# Mutating an antibody Fv against a NifU N-terminal domain protein

The target was NIF system FeS cluster assembly NifU N-terminal domain-containing protein.

Target sequence: MFSPRVIDNYLKPRNLKEISDPHGVSVITGPCGDTMYIGLKIDKDRIVEIGFLTDGCGPTVACGSVLSQLALGKTITEAAALNQETLLIALGGLPESHLHCAKLAVDTLHQALKNCENQGGESNAKG

Starting Fv, numbered sequentially along each chain: VH: EVQLEESGGGLVTPGGSLRLSCAASGYSKSDVGWSWVRQTPEKRLEWVAFIGFLGFRTSYPDTVKGRFTISRDDAKNTLYLQMSSLQSEDTAMYYCTRREGIIKDYWGRGTTLTVSS VL: QAVVTQESALTTSPGETVTLTCRSSTGADLEEYEVNWVQEKPDHLFTGLIGAENVRVAGVPVRFSGSLIGGKAALTITGAQTEDEAIYFCALWYSKRWVFGGGTKLTVL

Folding the sequences together gives this model.
């Protein structure tokens, strides 16, 4: 049984979109087969745009929606501190069988943040 | 909203090959992925292929795995299904579908494939 | 590996309430899927009606409602109309895959 927060963010996801000309992008496929994309735009060390896409189930959509809301407006360092526990609390919890959805979302965000830092030393982002 | 138009269907002999196309028009914001779904002469719907947003994942049921290949060309906003080793059981109306965001699944009007001697 | 079963045909009359059902014939838990309802009208016109068990797709008349209770999915038409004569499929979405029921032909006389 999913929390009201999970249901709301599944049915009315926020930031479900691709980002144009992102500063950092990550795409990760988890062990369950779900894939998540996160794109970020950074201005003055802060996330000013974030978007996610996924082919996963409702809980995975809810994870992307809530995590992107938590990350928007944060500095790279503050967003990097977001973790699975923070996300689960904001969601109101997930059943054991869906805890992996939160890990996928966090891993994808963390990798997108690393790719923003790498962009400062080289240009390798696509799309 | 999105409109879908399939093409490329026709008559093929067993063992033959054919490529279906599906052109999308209209604005797409929250791409989840595309599917091919077929309706048999008995009116049963069968899923035959999926390709996810940006082309990162494909999946197929065992009945077509190894014979069918789904692909997408995002510059042309077009979906493809390459079919080979066709058999009479593949005779169907083939629909492309596209999921945008949550629960919004668009369907095309279909294209007919007939596999017959 | 879900296999789902629907009534093959149902007959109703204008103004009546009719319920179409969809259940697993293999014991698969339908709650693990996104359960959707799709309408097929002539000529090959497929339209999504209900997604995520009970959420109407935008533009779908309010007389259509969906539920998933006790492993049984249902589509209810409250006050059926003659234009509701169609074939209705339950369609399970699960992580990049569709599983379809056999469809119910609804006749409205």
């Amino acid at each position: 049984m999913f929390s009201p927060r999970v249901i709301d963010n599944y049915l009315k996801p926020r930031n479900l979109k691709e980002i144009s000309d992102p500063h950092g992008v990550s795409v990760i496929t988890g062990p369950c087969g779900d894939t998540m994309y996160i794109g970020l735009k950074i201005d003055k060390d802060r996330i000013v745009e974030i978007g996610f896409l996924t082919d996963g189930c409702g809980p995975t959509v809810a994870c992307g929606s809530v995590l992107s809301q938590l990350a928007l407006g944060k500095t790279i360092t503050e967003a990097a501190a977001l973790n699975q526990e923070t996300l689960l609390i904001a969601l109101g919890g997930l059943p054991e069988s869906h805890l992996h959805c939160a890990k996928l979302a966090v891993d994808t965000l963390h990798q997108a943040l690393k790719n923003c830092e790498n962009q400062g030393g080289e240009s390798n982002a696509k799309g | 909203e999105v409109q879908l138009e399939e093409s490329g269907g026709g008559l093929v002999t067993p063992g033959g090959s054919l490529r279906l196309s599906c052109a999308a028009s209209g604005y797409s914001k929250s791409d989840v992925g595309w599917s091919w779904v077929r309706q048999t002469p008995e009116k049963r719907l069968e899923w035959v292929a999926f390709i996810g947003f940006l082309g990162f994942r494909t999946s197929y049921p065992d009945t077509v795995k190894g014979r069918f290949t789904i692909s997408r060309d995002d510059a042309k906003n077009t979906l493809y299904l390459q079919m080979s080793s066709l058999q009479s059981e593949d005779t169907a109306m083939y629909y492309c579908t596209r999921r945008e965001g949550i629960i919004k699944d668009y369907w095309g009007r279909g294209t007919t494939l007939t596999v017959s001697s | 590996q879900a296999v789902v079963t629907q009534e093959s045909a149902l007959t109703t009359s204008p103004g009546e309430t009719v319920t179409l059902t969809c259940r697993s014939s293999t014991g698969a838990d339908l709650e693990e899927y996104e359960v959707n309802w799709v309408q097929e009208k002539p000529d090959h016109l497929f339209t999504g009606l209900i997604g995520a068990e009970n959420v109407r797709v935008a533009g779908v008349p309010v007389r259509f409602s969906g539920s998933l209770i006790g492993g049984k999915a249902a589509l209810t038409i409250t006050g059926a109309q003659t234009e509701d004569e169609a074939i209705y499929f339950c369609a399970l979405w699960y992580s990049k895959r569709w599983v379809f029921g056999g469809g119910t032909k609804l006749t409205v006389l």

All structures and binding outcomes here were computed, not measured.

## 1. Heavy V32->H / light A52->I

Heavy V32, in CDR-H1, grazed target T54 and D55, and light A52, in CDR-L2, rested on target Y10. The predicted call was worse than the template, the starting Fv.

H32 hydrogen-bonded to the backbone of target D55 and G56, and I52 additionally reached target F2. However, the Fv shifted, and heavy S30 and R57 lost their bonds to the target backbone. The larger side chains may have gained contacts by displacing others.

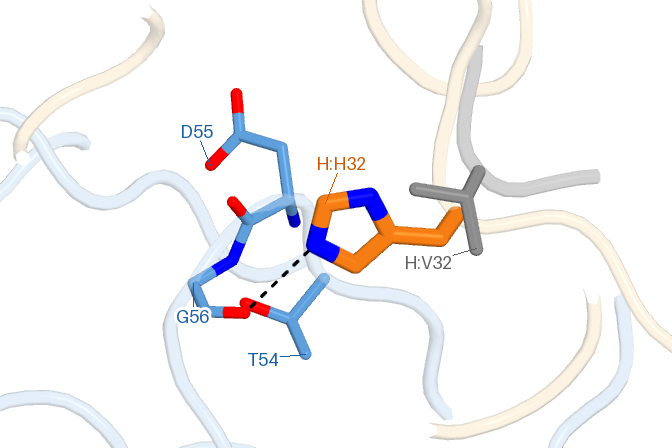
Heavy V32->H beside target T54, D55 and G56, with the old side chain gray, the new one orange and target residues blue. Only one of the repeated predictions is pictured each time, with dashes for its possible hydrogen bonds; the text counts only contacts that most of the models share.

## 2. Heavy F53->H

Heavy F53, in CDR-H2, lay across target T35, Y37, L53, T54 and D55. The mutant's predicted interface was far poorer than the template's.

No reliable binding position emerged. Histidine is smaller and more polar than phenylalanine, and probably covered this mostly strand surface less well.

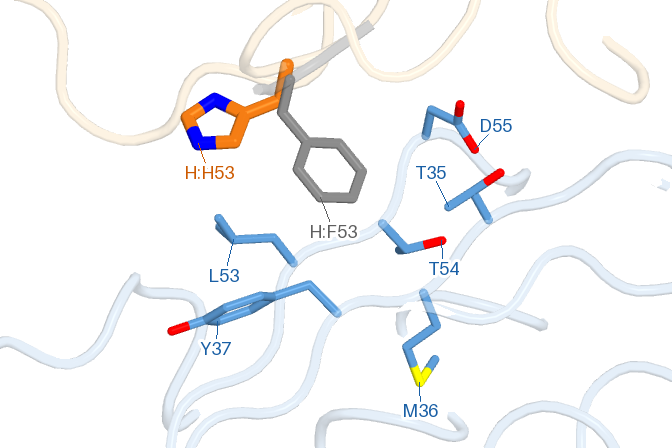
Heavy F53->H with target T35, Y37, L53, T54 and D55.

## 3. Heavy V32->Y

Heavy V32 only brushed target T54 and D55. Carrying tyrosine there, the modelled complex appeared much less stable than the template's.

The Fv could not be placed with confidence. Together with the histidine candidate, this suggested too little room for a ring.

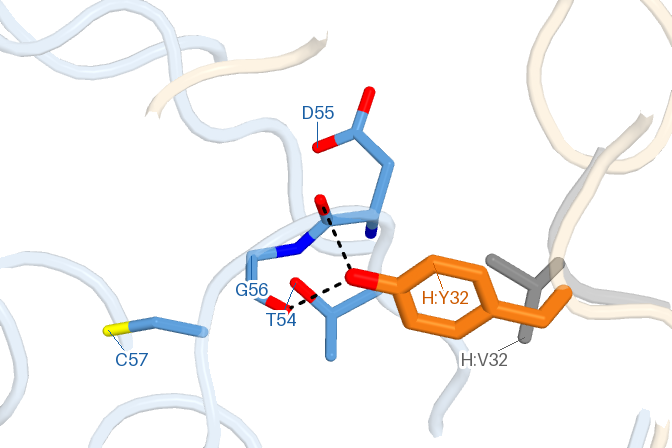
Heavy V32->Y near target T54, D55, G56 and C57.

## 4. Heavy D31->E / F56->V / K104->L

Heavy D31 skimmed target L53, F56 leaned on target V27, and K104 had no lasting contact. Should these mutations be adopted, the target was expected to be held more weakly.

E31 still skimmed L53, while neither V56 nor L104 engaged the target. The Fv moved, and heavy S30 lost its hydrogen bond to target L16. These losses may explain the decline, but no single mutation could be blamed.

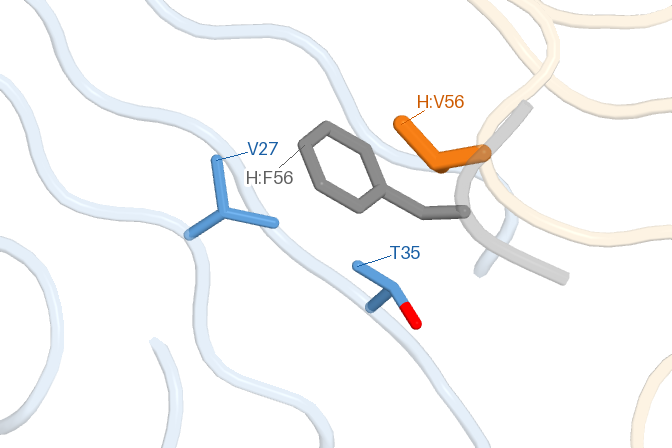
Heavy F56->V near target V27 and T35.

## 5. Heavy S30->R / heavy F53->Y / light A52->M

Heavy S30 hydrogen-bonded to the backbone of target L16, heavy F53 covered the patch around target Y37 and L53, and light A52 met target Y10. Of the template and this candidate, neither was predicted to be the clearly better binder.

In a shifted complex, R30 lost the hydrogen bond and Y53 kept only L53. Light M52 spread over target F2, Y10, G58 and P59, so its long, flexible, nonpolar side chain may have helped offset the losses. The template stayed.

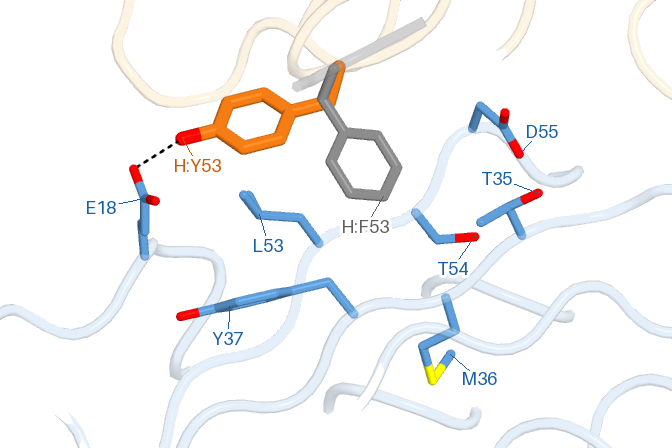
Heavy F53->Y with target T35, Y37, L53 and D55.

## 6. Heavy D31->F / heavy R57->L / light A52->R

Heavy D31 lay at the edge of target L53, heavy R57 bonded to the backbone of target G33, and light A52 touched target Y10. Applied together, the mutations were predicted to be detrimental to binding.

F31 found no steady partner, and L57 met target T35 but could not hydrogen-bond through its side chain. R52 kept Y10 and bonded to the backbone of target G56. The bond from heavy S30 to L16 and the salt bridge from light K96 to target D34 disappeared, and the polar losses plausibly outweighed the gains.

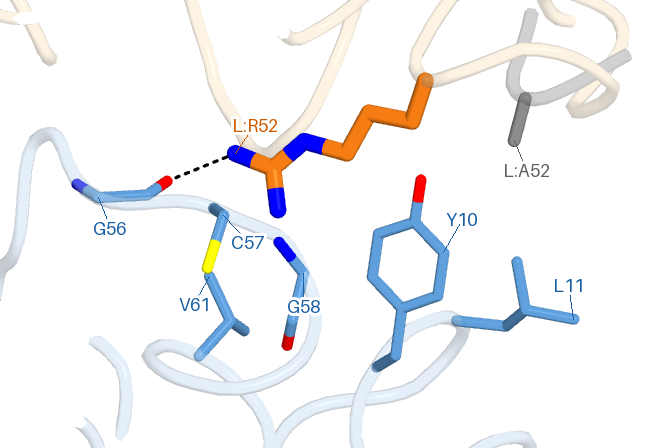
Light A52->R with target Y10, G56 and G58.

## 7. Heavy F56->V / light K96->H

Heavy F56 contacted target V27. Light K96, in CDR-L3, bonded to the backbone of target G33, formed a salt bridge with D34 and lay against D55. The predicted call was better, and this candidate became the template.

V56 touched both V27 and T35, whereas H96 only grazed G33 and D55. The contacts did not readily explain the gain, although they showed that the salt bridge was dispensable. Valine had also appeared in candidate 4, so its effect may depend on the accompanying mutations.

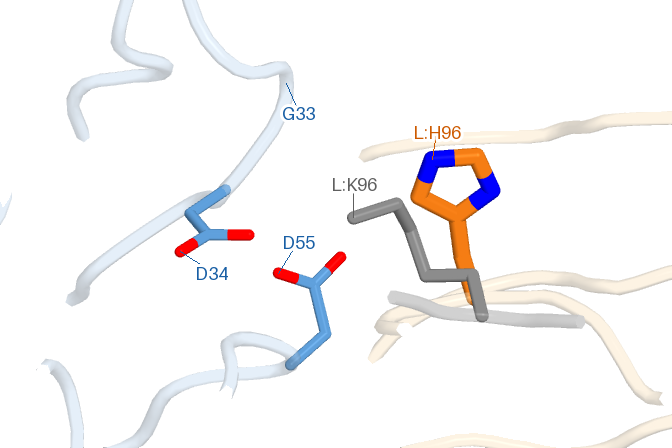
Light K96->H near target G33, D34 and D55.

## 8. Heavy G52->S / heavy L54->F / light E32->D

Heavy L54 rested on target Y37, while heavy G52 and light E32 had no steady contacts. The predicted interface was better than the template's, and all three mutations were carried forward.

S52 met target D55, and F54 extended across target E18, V27 and Y37. Light D32 made no steady contact. A broad aromatic ring next to F53 probably covered more of the strand surface, though its contribution was not isolated.

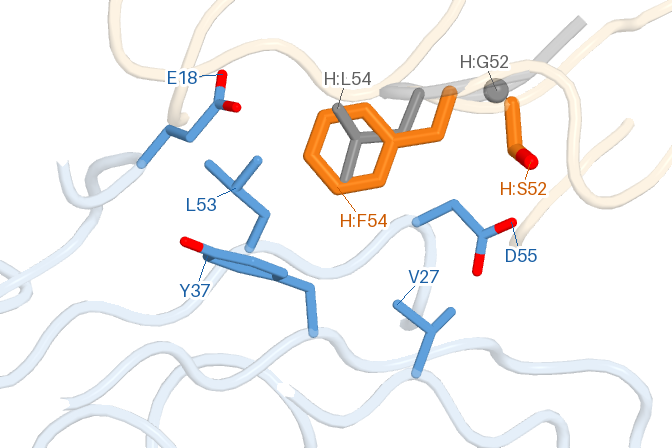
Heavy L54->F / G52->S with target E18, V27, Y37, L53 and D55.

## 9. Heavy V32->F / F50->V

Heavy V32 and F50 both sat against target D55 in the new template. With these side chains exchanged, the modelled complex appeared far less stable.

No dependable arrangement was found. A ring at position 32 again looked like a source of crowding, though shrinking F50 could also have contributed.

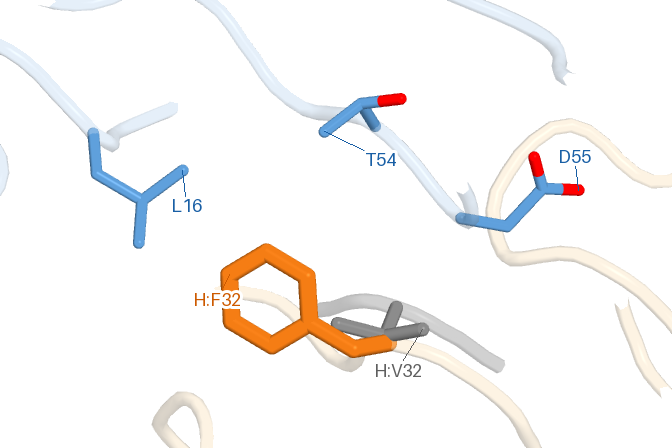
Heavy V32->F near target L16, T54 and D55, with the variant overlaid on the earlier design's pose.

## 10. Heavy F53->Y / light S95->R

Heavy F53 covered target T35, Y37, L53 and T54, and light S95 hydrogen-bonded to target D34. Adopting this pair was expected to weaken the hold on the target greatly.

The complex could not be modelled confidently. Tyrosine had been tolerated in candidate 5, with different partners and fewer contacts, so its hydroxyl was not necessarily the cause. Arginine might also have been too bulky to replace serine, despite a charge suited to D34.

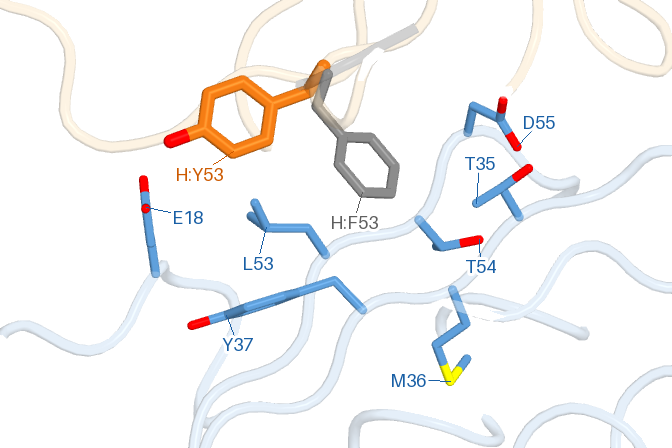
Heavy F53->Y near target T35, Y37, L53 and T54, with the variant superimposed on the earlier design's pose.

## 11. Heavy F50->Y / F54->D

Heavy F50 touched target D55, and F54 spanned target E18, V27 and Y37. Of the two designs, the template was by far the better predicted binder.

The candidate had no trustworthy binding position. Aspartate removed a nonpolar ring and could have been repelled by E18, though the effect of Y50 could not be separated.

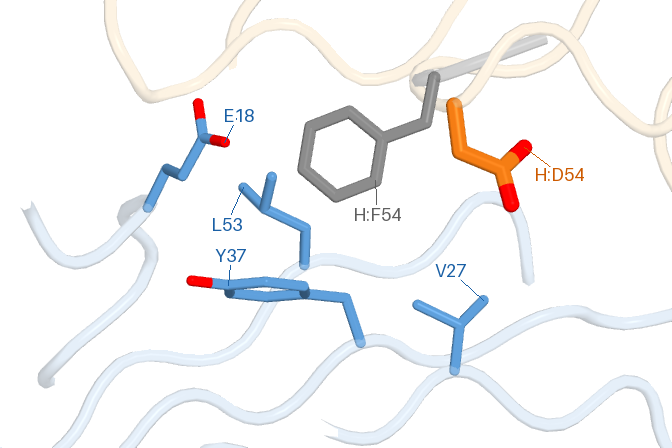
Heavy F54->D with target E18, V27, Y37 and L53.

## 12. Light E53->M

Light E53, in CDR-L2, made no lasting target contact. Methionine there was predicted to be neutral for binding, and was not kept.

M53 also stayed clear of the target, which probably made its chemistry unimportant. Elsewhere, light H96 gained contact with target G33.

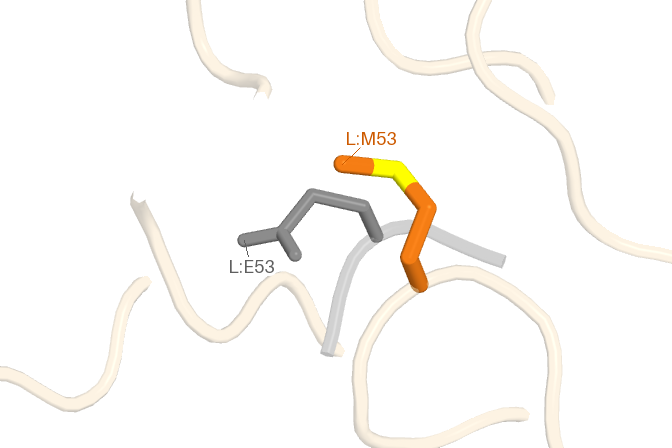
Light E53->M, with no target residue near enough to be drawn.

## 13. Heavy S30->T / F50->M / G101->V

Heavy S30 bonded to the backbone of target L16, F50 met target D55, and G101, in CDR-H3, brushed L16. The predicted call was far worse.

T30 lost L16 and touched target L53, M50 had no steady contact, and V101 pressed against L16. Heavy I102 lost target P13, and heavy V56 lost target V27. Added bulk around L16 may have disturbed the fit of both CDR-H1 and CDR-H3.

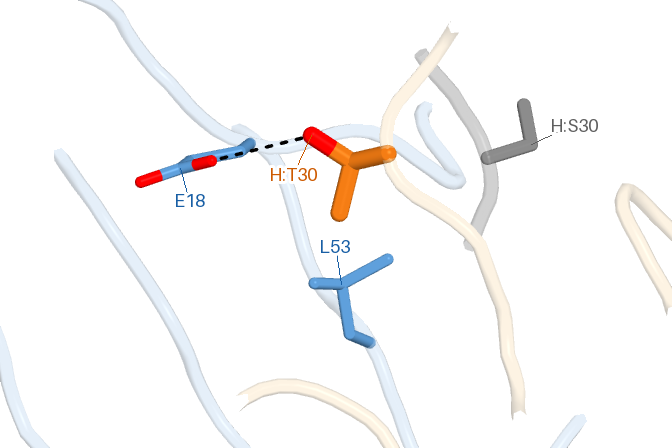
Heavy S30->T near target E18 and L53, with the old binder overlaid on the new pose.

## 14. Heavy R57->N

In this template, heavy R57 lay against target G33 and hydrogen-bonded to its backbone. The mutant's predicted interface was better, and it became the template.

N57 kept that bond and added others to target T35 and D55, although heavy V56 lost target V27. The short amide, which both donates and accepts hydrogen bonds, apparently suited this polar cluster better than the long arginine.

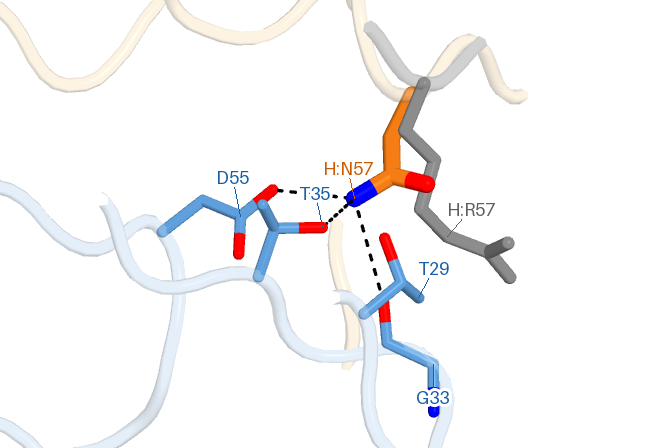
Heavy R57->N with target T29, G33, T35 and D55.

## 15. Heavy I102->P

Heavy I102, in CDR-H3, nestled against target Y10, P13 and V61. Carrying proline, the modelled complex appeared about as stable as the template's, and isoleucine was retained.

P102 kept Y10 and P13 but lost V61. Its compact nonpolar ring seemingly preserved enough of the hydrophobic contact.

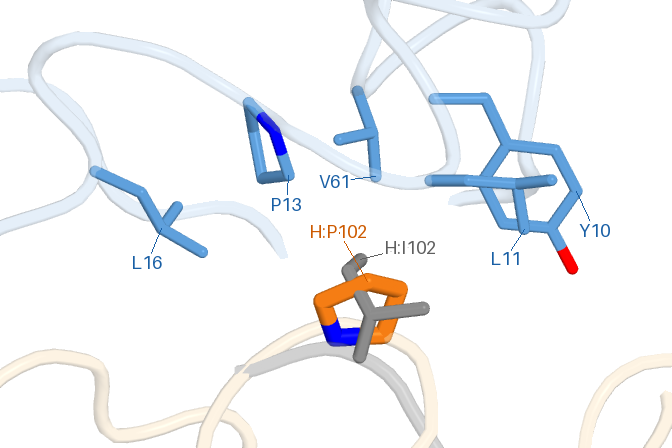
Heavy I102->P with target Y10, P13 and V61.

## 16. Heavy D31->H / F53->W / F54->L

Heavy D31 grazed target L53, while F53 and F54 together covered target E18, V27, T35, Y37 and L53 through D55. With these mutations, the target was expected to be held far more weakly.

No convincing complex formed in the prediction. Enlarging one ring and removing the other probably spoiled their joint fit, although H31 may have played a part.

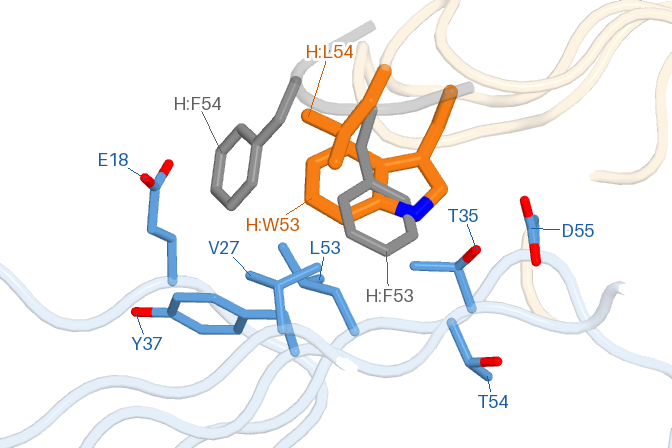
Heavy F53->W / F54->L with target E18, V27, T35, Y37, L53 and D55.

## The best design and what the target favored

Candidate 14 was best overall, with a confidently modelled interface and far better predicted binding than the starting Fv. It carried heavy G52->S / L54->F / F56->V / R57->N and light E32->D / K96->H.

Final sequence: VH: EVQLEESGGGLVTPGGSLRLSCAASGYSKSDVGWSWVRQTPEKRLEWVAFISFFGVNTSYPDTVKGRFTISRDDAKNTLYLQMSSLQSEDTAMYYCTRREGIIKDYWGRGTTLTVSS VL: QAVVTQESALTTSPGETVTLTCRSSTGADLEDYEVNWVQEKPDHLFTGLIGAENVRVAGVPVRFSGSLIGGKAALTITGAQTEDEAIYFCALWYSHRWVFGGGTKLTVL

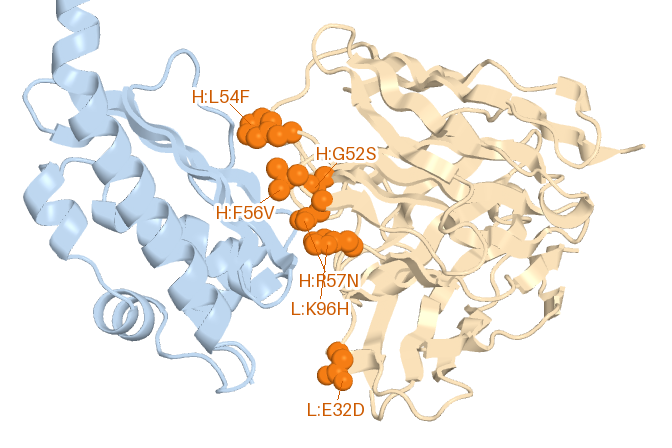
The whole final complex, with the target pale blue, the binder pale orange and side chains that differ from the start as orange spheres.

The predictions favored phenylalanines at heavy 53 and 54, covering the target strands around V27, T35, Y37 and L53. At the polar cluster of target G33, T35 and D55, they favored compact hydrogen-bonding side chains. Heavy N57 was the only mutation shown to improve predicted binding by itself, and light H96 also bonded to D55 in the final model.

Around target Y10, L11 and P13, the favored design used nonpolar residues at heavy 102 and light 55, with light E34 hydrogen-bonding to Y10. It also kept the small heavy S30, bonded to the backbone of target L16.

The predictions disfavored rings at heavy 32 and histidine at heavy 53. Candidates that replaced heavy F50 or F54 also fared badly, though always with other mutations present. New contacts were generally not worth gaining when existing backbone hydrogen bonds and packing were lost in exchange.